# Shaping a minibinder for PTS sorbitol transporter subunit IIB

The target is PTS sorbitol transporter subunit IIB from Bacillota.

Target sequence: MKRVVIASHGKFATGLKETLKFITTLDNIYDIPAYAEDDSEPLEETIAKLFATFSPEDKVIVMTDVLSGSVNQKFFPYINDHTFVITGVNVPLALSVLLANEEEITPPYIRQTIEESKQMIVFVNEKQPDKDENDE

Starting binder: NENELFRVHIIVKIDDRSVIVPIFVRVRRIKRRVKRAVRRVLREQGVRVGRLRVRRLPSEGAIPLVGVEVEADKRVDVFLLVHKAPPGAKEDAD

Structure prediction before any mutation:
Amino acid sequence: MKRVVIASHGKFATGLKETLKFITTLDNIYDIPAYAEDDSEPLEETIAKLFATFSPEDKVIVMTDVLSGSVNQKFFPYINDHTFVITGVNVPLALSVLLANEEEITPPYIRQTIEESKQMIVFVNEKQPDKDENDE
Amino acid sequence: NENELFRVHIIVKIDDRSVIVPIFVRVRRIKRRVKRAVRRVLREQGVRVGRLRVRRLPSEGAIPLVGVEVEADKRVDVFLLVHKAPPGAKEDAD
């Protein structure tokens, strides 16, 4: 079974899940807004509890906010041939992972999807329609 | 490359519902095929369409940038997610 996990410093993960739900109406996303509340549960325990609910054969895709951060690093012990960790997530990347069939999510797919998602960060001021484009 | 094949997820949000239409399409046909798919979804969902506008935007990378605008009797948003097609994939029939 495919498991999509989004984790972040603060509530970004929850906000991203809400955006994805708005766009797709899908809500099969686990959000971990680390450090968002003044509570005492260590992040490691939250992650361990979540992963304990997964089956060993589940394919898990973790997407985090920033590369140089404690949130990203807490997932390193879980990395294996069916648990993938991506950092620097954006909406196109998260959408791609959410909509992909489990069997098509492989390291080559992830590498290609990352590259494609980066291309969706554009300076719109420079993206005017071609003069031969038209309305309906 | 106008012959390059892409997988496109067309996500049509109508009020509180979403219809997701995956297609395989070559760049030269992407505007026409997206427009047709969106119009078909809106018709099947009982949405009266006043204006449907599909445009390609300049792109520096390999991924085509396509925008869709809809004027209709319901709130409609269209999102496109574009990927290169895997090797061996074939364009959908018209």

Every structure and binding outcome here is a computational estimate, and none has been measured.

## The target's tail and the binder's fifth strand

Problem: The binder's Arg55 only grazes target Pro129. What does Arg55→Phe do?

Solution: The change is predicted to be advantageous, and this mutant becomes the working design. Phe55 rests against the proline, a plausible match between two nonpolar rings. Binder Lys31 and the backbone of binder Arg56 also engage target Asp130.

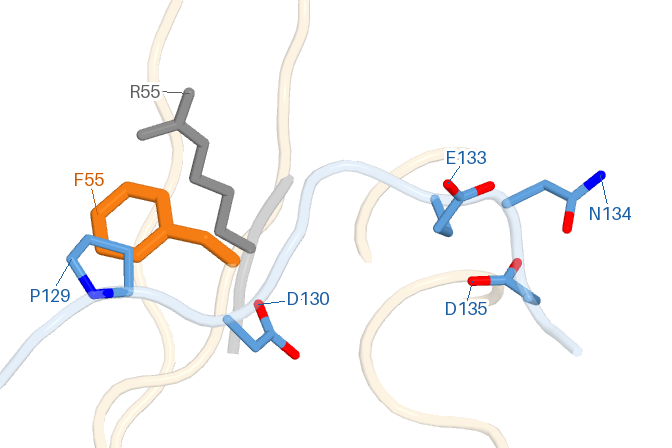
Arg55→Phe, with the old side chain gray, the new one orange and target residues, including Pro129 and Asp130, blue. Only one of the repeated predictions is pictured each time, with dashes for its possible hydrogen bonds; a bond that most other predictions lack is treated as absent in the text.

Problem: Binder Ala62 makes a backbone hydrogen bond to target Gln119, and binder Phe79 touches target Ile23, while the binder's Arg32 and Arg43 lack steady partners. How does Arg32→Lys + Arg43→Lys + Ala62→Ser + Phe79→Ile fare?

Solution: The set is predicted to be tolerated, with no gain, and is not kept. Ser62 adds a hydrogen bond to the glutamine, and Ile79 preserves the hydrophobic contact, suggesting that a ring is optional there.

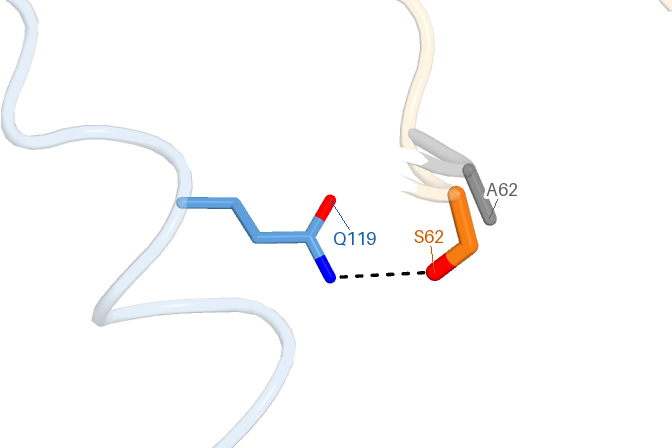
Ala62→Ser beside target Gln119.

Problem: On the binder's fifth strand, His83 hydrogen-bonds to target Ser96 and lies against target Glu116. What about His83→Tyr?

Solution: This is predicted to be damaging and is dropped. Tyr83 loses the hydrogen bond and only skims both residues, perhaps because the larger ring fits poorly in this setting.

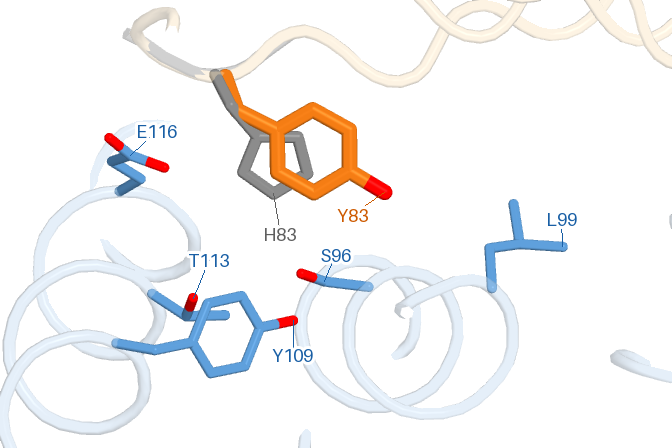
His83→Tyr near target Ser96, Thr113 and Glu116.

Problem: Binder His9 touches target Leu99, Glu60 brushes target Lys127, the Lys84 backbone bonds to target Glu116, and Lys35 has no steady partner. What follows from His9→Arg + Lys35→Ala + Glu60→Asp + Lys84→His?

Solution: Predicted to be advantageous, all four changes enter the working design. Arg9 and Asp60 form salt bridges with target Glu104 and Lys127, respectively. Ala35 meets target Asp135, and His84 leans on target Gln112 and Glu116. Charge pairing may help, but no single change can be credited.

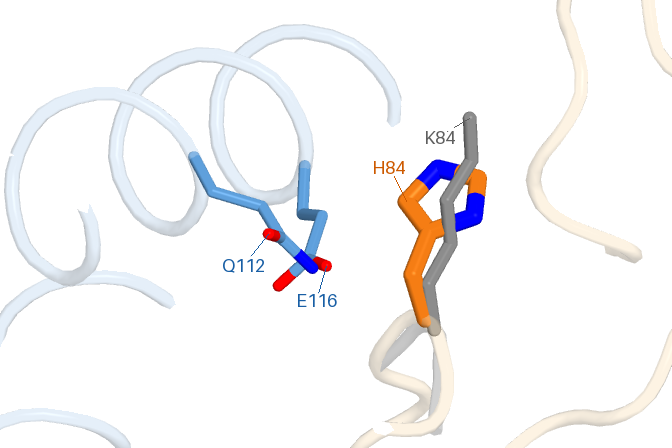
Lys84→His beside target Gln112 and Glu116.

Problem: Binder His83 now touches and hydrogen-bonds to target Glu116. How does His83→Tyr do in this background?

Solution: It is predicted to be severely damaging, so histidine stays. Tyr83 contacts target Ser96 and Glu116 without a hydrogen bond, and that packing apparently cannot replace the polar link.

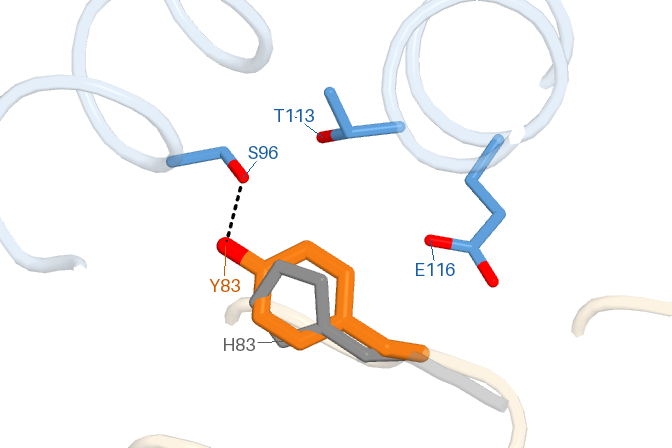
His83→Tyr among target Ser96, Thr113 and Glu116.

Problem: Binder Val82 scarcely reaches target Glu116, the hydrogen-bond partner of neighboring His83. What happens with Val82→Pro + His83→Tyr?

Solution: The pair is predicted to be advantageous and is carried forward. Both residues contact target Met120, while Tyr83 also touches target Ser96 and Glu116 and hydrogen-bonds to target Ser117. Tyrosine alone did badly in the same background, so proline makes the difference, possibly by restricting the backbone and repositioning the ring.

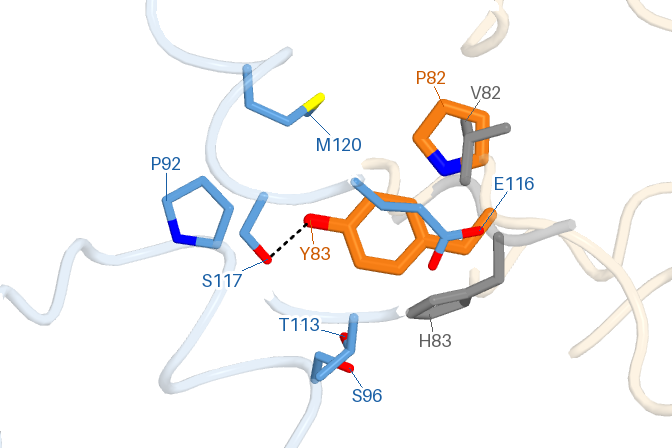
Val82→Pro + His83→Tyr near target Ser96, Glu116, Ser117 and Met120.

## The binder's sheet and helix

Problem: Pro22, on the binder's second strand, makes no lasting target contact. Does Pro22→Ser matter?

Solution: Serine is predicted to be tolerated, and the working design stays as it is. Ser22 also has no steady partner, which may explain the neutral result, although binder Arg9 gains hydrogen bonds elsewhere.

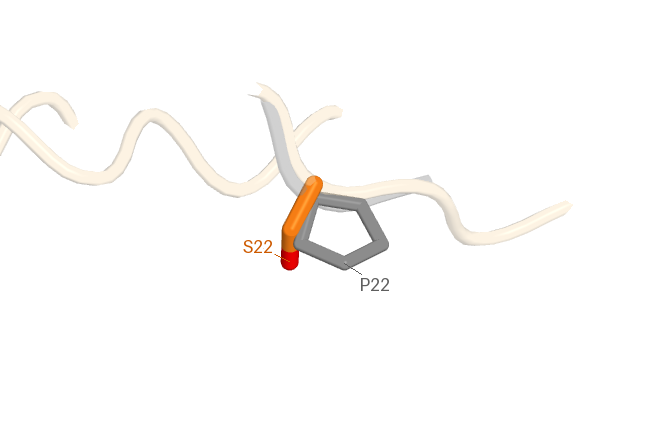
Pro22→Ser, with no target residue close enough to draw.

Problem: Binder Tyr83 and His84 hydrogen-bond to target Ser117 and Glu116, respectively. Binder Ala35 now touches target Asn134, and Glu69 has no steady contact. What comes of Ala35→Lys + Glu69→Asp + Tyr83→His + His84→Pro?

Solution: This mutant is predicted to be highly damaging and is discarded. His83 bonds to target Glu116 but gives up target Ser117 and Met120. Pro84 touches target Gln112 and loses the bonds to the glutamate. Proline's lack of a backbone NH may contribute, though the changes are not separated.

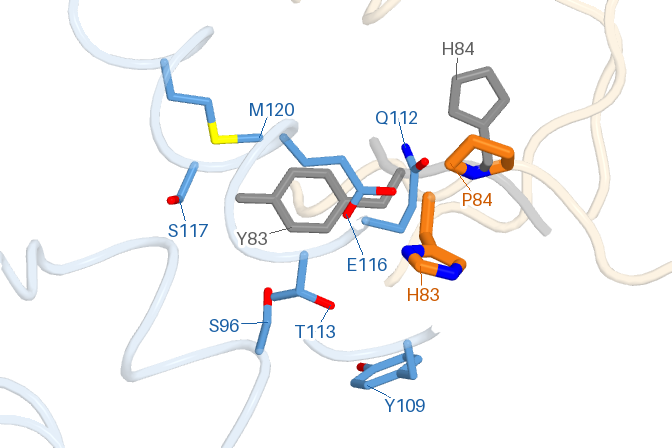
Tyr83→His + His84→Pro near target Gln112, Glu116, Ser117 and Met120.

Problem: Neither Val27 in the binder's helix nor Val66 in its fourth strand steadily touches the target. What is the effect of Val27→Leu + Val66→Leu?

Solution: Together they are predicted to be advantageous, and both are kept. The leucines make no steady target contact either, so the effect is probably indirect, perhaps through the binder's own packing. Elsewhere, binder Arg9 bonds to target Tyr109 and binder Leu65 meets target Val122.

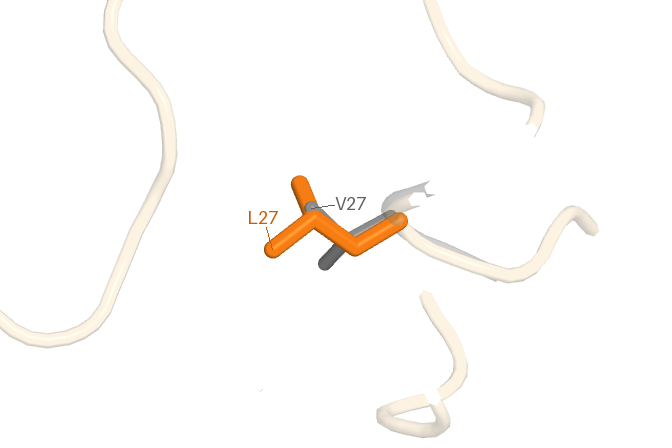
Val27→Leu, with no target residue near enough to show.

Problem: Binder Arg7 forms a salt bridge with target Glu104, and Phe79 sits against target Ile23. How does Arg7→Lys + Phe79→Glu compare?

Solution: The pair is predicted to be damaging and is left out. Lys7 retains the salt bridge, but Glu79 nearly loses the isoleucine. A charge facing that hydrophobic side chain is the likelier cause.

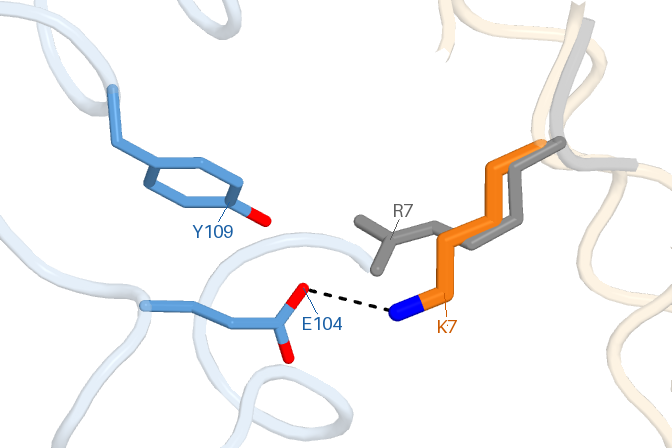
Arg7→Lys beside target Glu104 and Tyr109.

## Along the target's helices

Problem: Binder Tyr83 lies against target Glu116 and Met120 and bonds to target Ser117. What does Tyr83→His do alone?

Solution: The reversal is predicted to be damaging, so tyrosine remains. His83 bonds to the glutamate but loses the serine and methionine. With Pro82 in place, the larger ring seems the better fit.

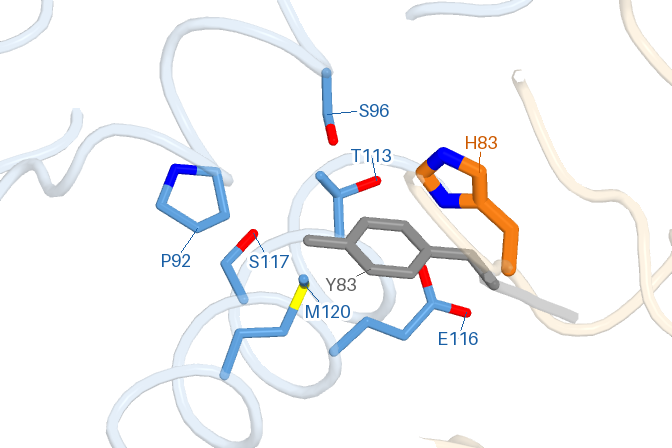
Tyr83→His near target Glu116, Ser117 and Met120.

Problem: Binder Arg9 engages target Leu99, Glu104 and Tyr109, while Pro82 touches target Met120. Where does Arg9→Gln + Pro82→Leu lead?

Solution: Predicted to be severely damaging, this mutant is dropped. The binder cannot be placed reliably on the target, so there are no new contacts to interpret. Losing either arginine's charge or proline's rigidity could contribute.

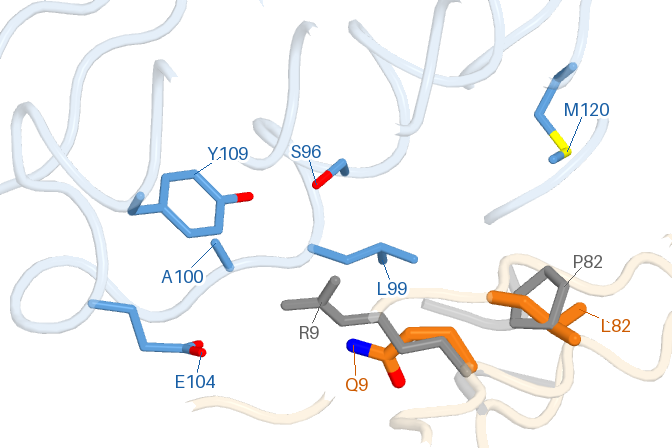
Arg9→Gln + Pro82→Leu with target Leu99, Glu104, Tyr109 and Met120.

Problem: Binder Leu65 and Pro82 contact target Val122 and Met120, respectively, while the binder's Arg39 and Arg53 skim the acidic tail. What about Arg39→Lys + Arg53→Lys + Leu65→Thr + Pro82→Asn?

Solution: The combination is predicted to be strongly damaging and is not kept. The lysines reach target Glu136 and Asp135, but Thr65 loses its contact and Asn82 hardly meets the methionine. Binder Ala62 also loses its bond to target Gln119. More polar side chains probably suit this hydrophobic patch poorly.

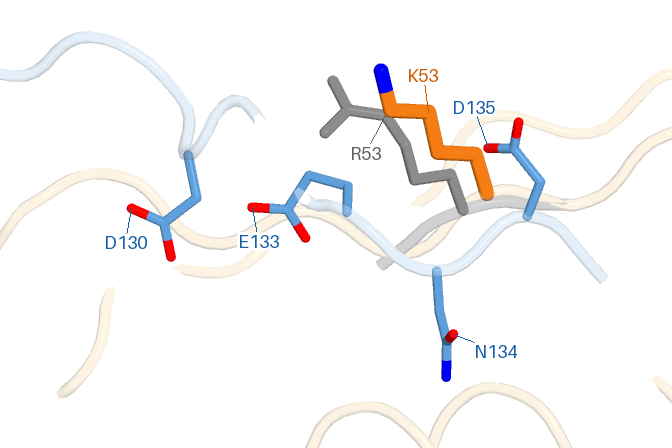
Arg53→Lys near target Asp130, Glu133 and Asp135.

Problem: Binder Lys13 and Ser18 hydrogen-bond to the backbones of target Phe22 and Ile23, respectively. How does Lys13→Met + Ser18→His fare?

Solution: It is predicted to be very damaging, and neither change stays. Met13 touches the isoleucine, while His18 bonds to the phenylalanine backbone and contacts target Ile23 through Thr25. Binder Ile11 and Ile20 both lose target Leu99, suggesting that the new arrangement disturbs nearby packing.

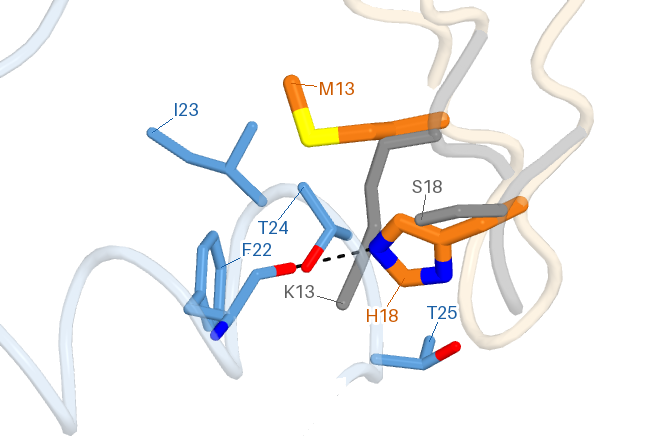
Lys13→Met + Ser18→His beside target Phe22, Ile23, Thr24 and Thr25.

Problem: Binder Arg9, Tyr83 and His84 make polar links to target Glu104, Ser117 and Glu116, respectively, and Ala35 grazes target Glu136. What results from Arg9→Pro + Ala35→Lys + Tyr83→His + His84→Leu?

Solution: This set is predicted to be heavily damaging and is rejected. Pro9 loses the salt bridge and His83 loses target Ser117 and Met120, although Leu84 still bonds through its backbone. Those losses likely add up, and proline may also distort the first strand.

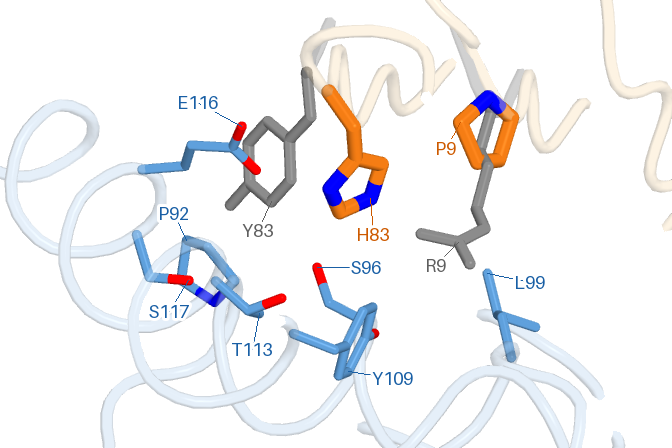
Arg9→Pro + Tyr83→His near target Leu99, Tyr109, Glu116 and Ser117.

## The acidic tail and the hydrophobic patches

Problem: Binder Arg39 only brushes Glu136 at the target's tip. What does Arg39→Asn change?

Solution: Asparagine is predicted to be tolerated but is not adopted. It brushes the same glutamate just as lightly, so a positive charge here appears dispensable.

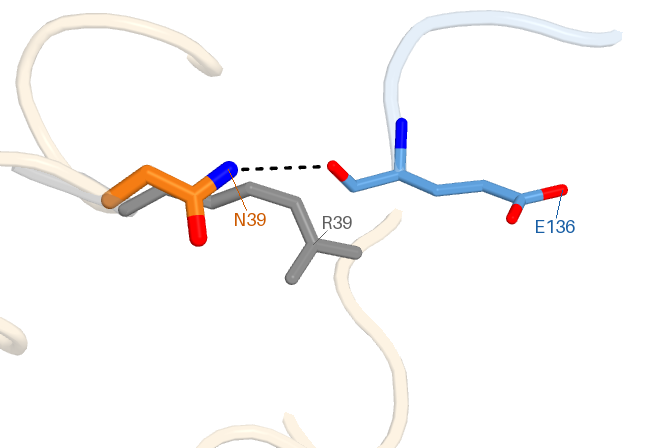
Arg39→Asn beside target Glu136.

Problem: Binder Arg39 and Arg75 make glancing contacts with target Glu136 and Phe22, respectively. What happens with Arg39→Lys + Arg75→Tyr?

Solution: The mutant is predicted to be tolerated, leaving the working design unchanged. Lys39 bonds to the glutamate's backbone, and Tyr75 settles against the phenylalanine. Binder Tyr83 loses target Met120, which may offset those gains.

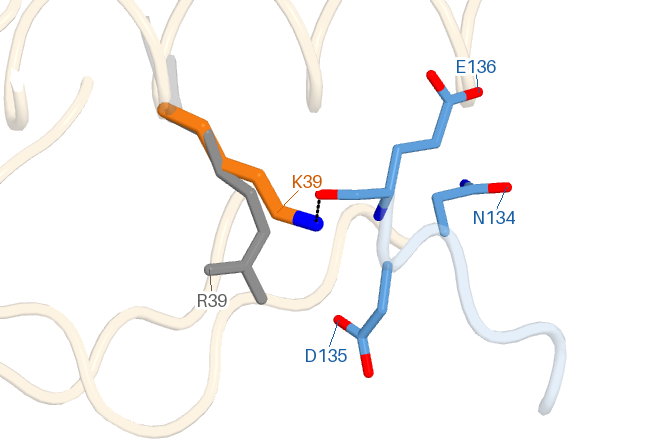
Arg39→Lys near target Asn134, Asp135 and Glu136.

Problem: Binder Tyr83 hydrogen-bonds to target Ser117, while Arg39 scarcely meets target Glu136. How does Arg39→Gln + Tyr83→Phe do?

Solution: Predicted to be tolerated, the pair brings no advantage and is set aside. Gln39 has no steady contact, and Phe83 still lies against target Glu116 and Met120 without the hydrogen bond. The ring's packing therefore seems to matter more than tyrosine's hydroxyl.

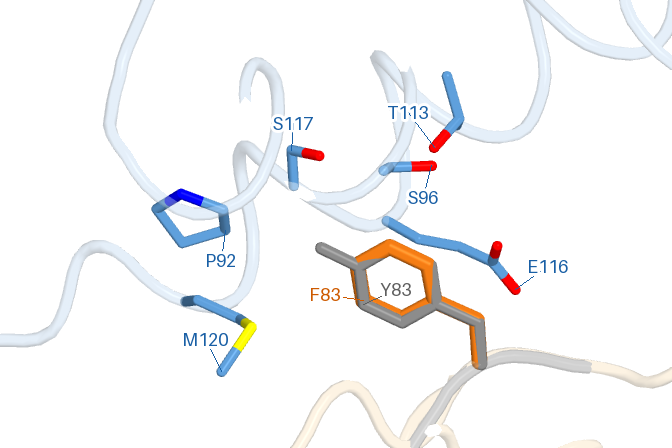
Tyr83→Phe near target Glu116, Ser117 and Met120.

Problem: Binder Ile11 contacts target Ile23 and Leu99, and Arg53 skims the target's tail. What follows from Ile11→Asp + Arg53→Met?

Solution: The pair is predicted to be severely damaging and is discarded. Met53 only grazes target Asn134. Asp11 still touches target Ile23, but both it and binder Ile20 lose target Leu99. The cost of putting a carboxylate in a hydrophobic patch is the likely reason.

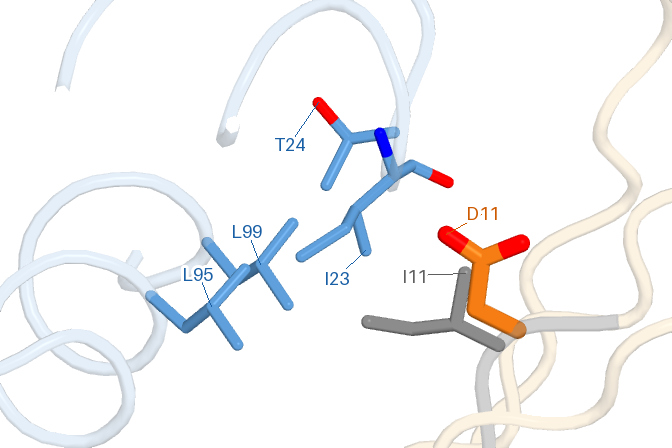
Ile11→Asp among target Ile23, Thr24, Leu95 and Leu99.

## The whole interface

The best design carries His9→Arg + Val27→Leu + Lys35→Ala + Arg55→Phe + Glu60→Asp + Val66→Leu + Val82→Pro + His83→Tyr + Lys84→His. Together these changes are predicted to be highly advantageous over the start, and the interface is modelled with confidence.

Final binder: NENELFRVRIIVKIDDRSVIVPIFVRLRRIKRRVARAVRRVLREQGVRVGRLRVFRLPSDGAIPLLGVEVEADKRVDVFLLPYHAPPGAKEDAD

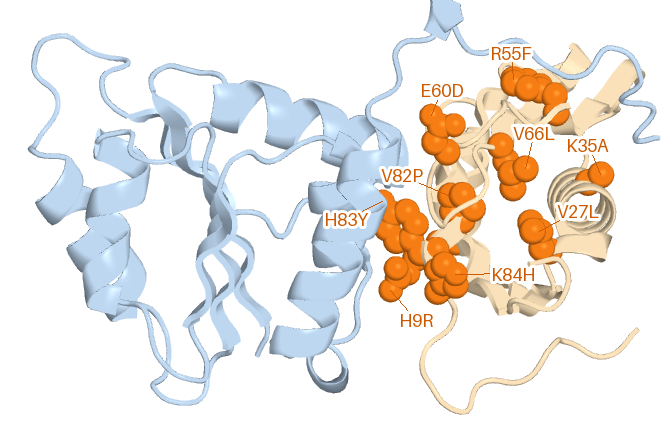
The final complex, with the target pale blue, the binder pale orange and side chains that differ from the start as orange spheres.

The predictions favor a hydrophobic sheet face, with binder Ile11, Ile20, Phe79 and Leu81 covering the patch around target Ile23, Leu95 and Leu99. They also favor Pro82 followed by tyrosine or phenylalanine against target Met120, with tyrosine helping only alongside the proline. Binder Phe55 suits target Pro129, and the leucine pair at binder positions 27 and 66 appears to help indirectly.

Around these contacts, the favored design pairs Arg7 and Arg9 with target Glu104, and Asp60 with target Lys127. Its Lys13 and Ser18 bond to the target's backbone, its Ala62 and Ile63 backbones to target Gln119, and its His84 to target Glu116.

The predictions argue against acidic residues at binder positions 11 and 79, polar ones at 65 and 82, proline at 9 or 84, and replacing Lys13 and Ser18 together, though each warning comes from combined changes. Extra contacts at the tip of the target's acidic tail bring no clear predicted benefit.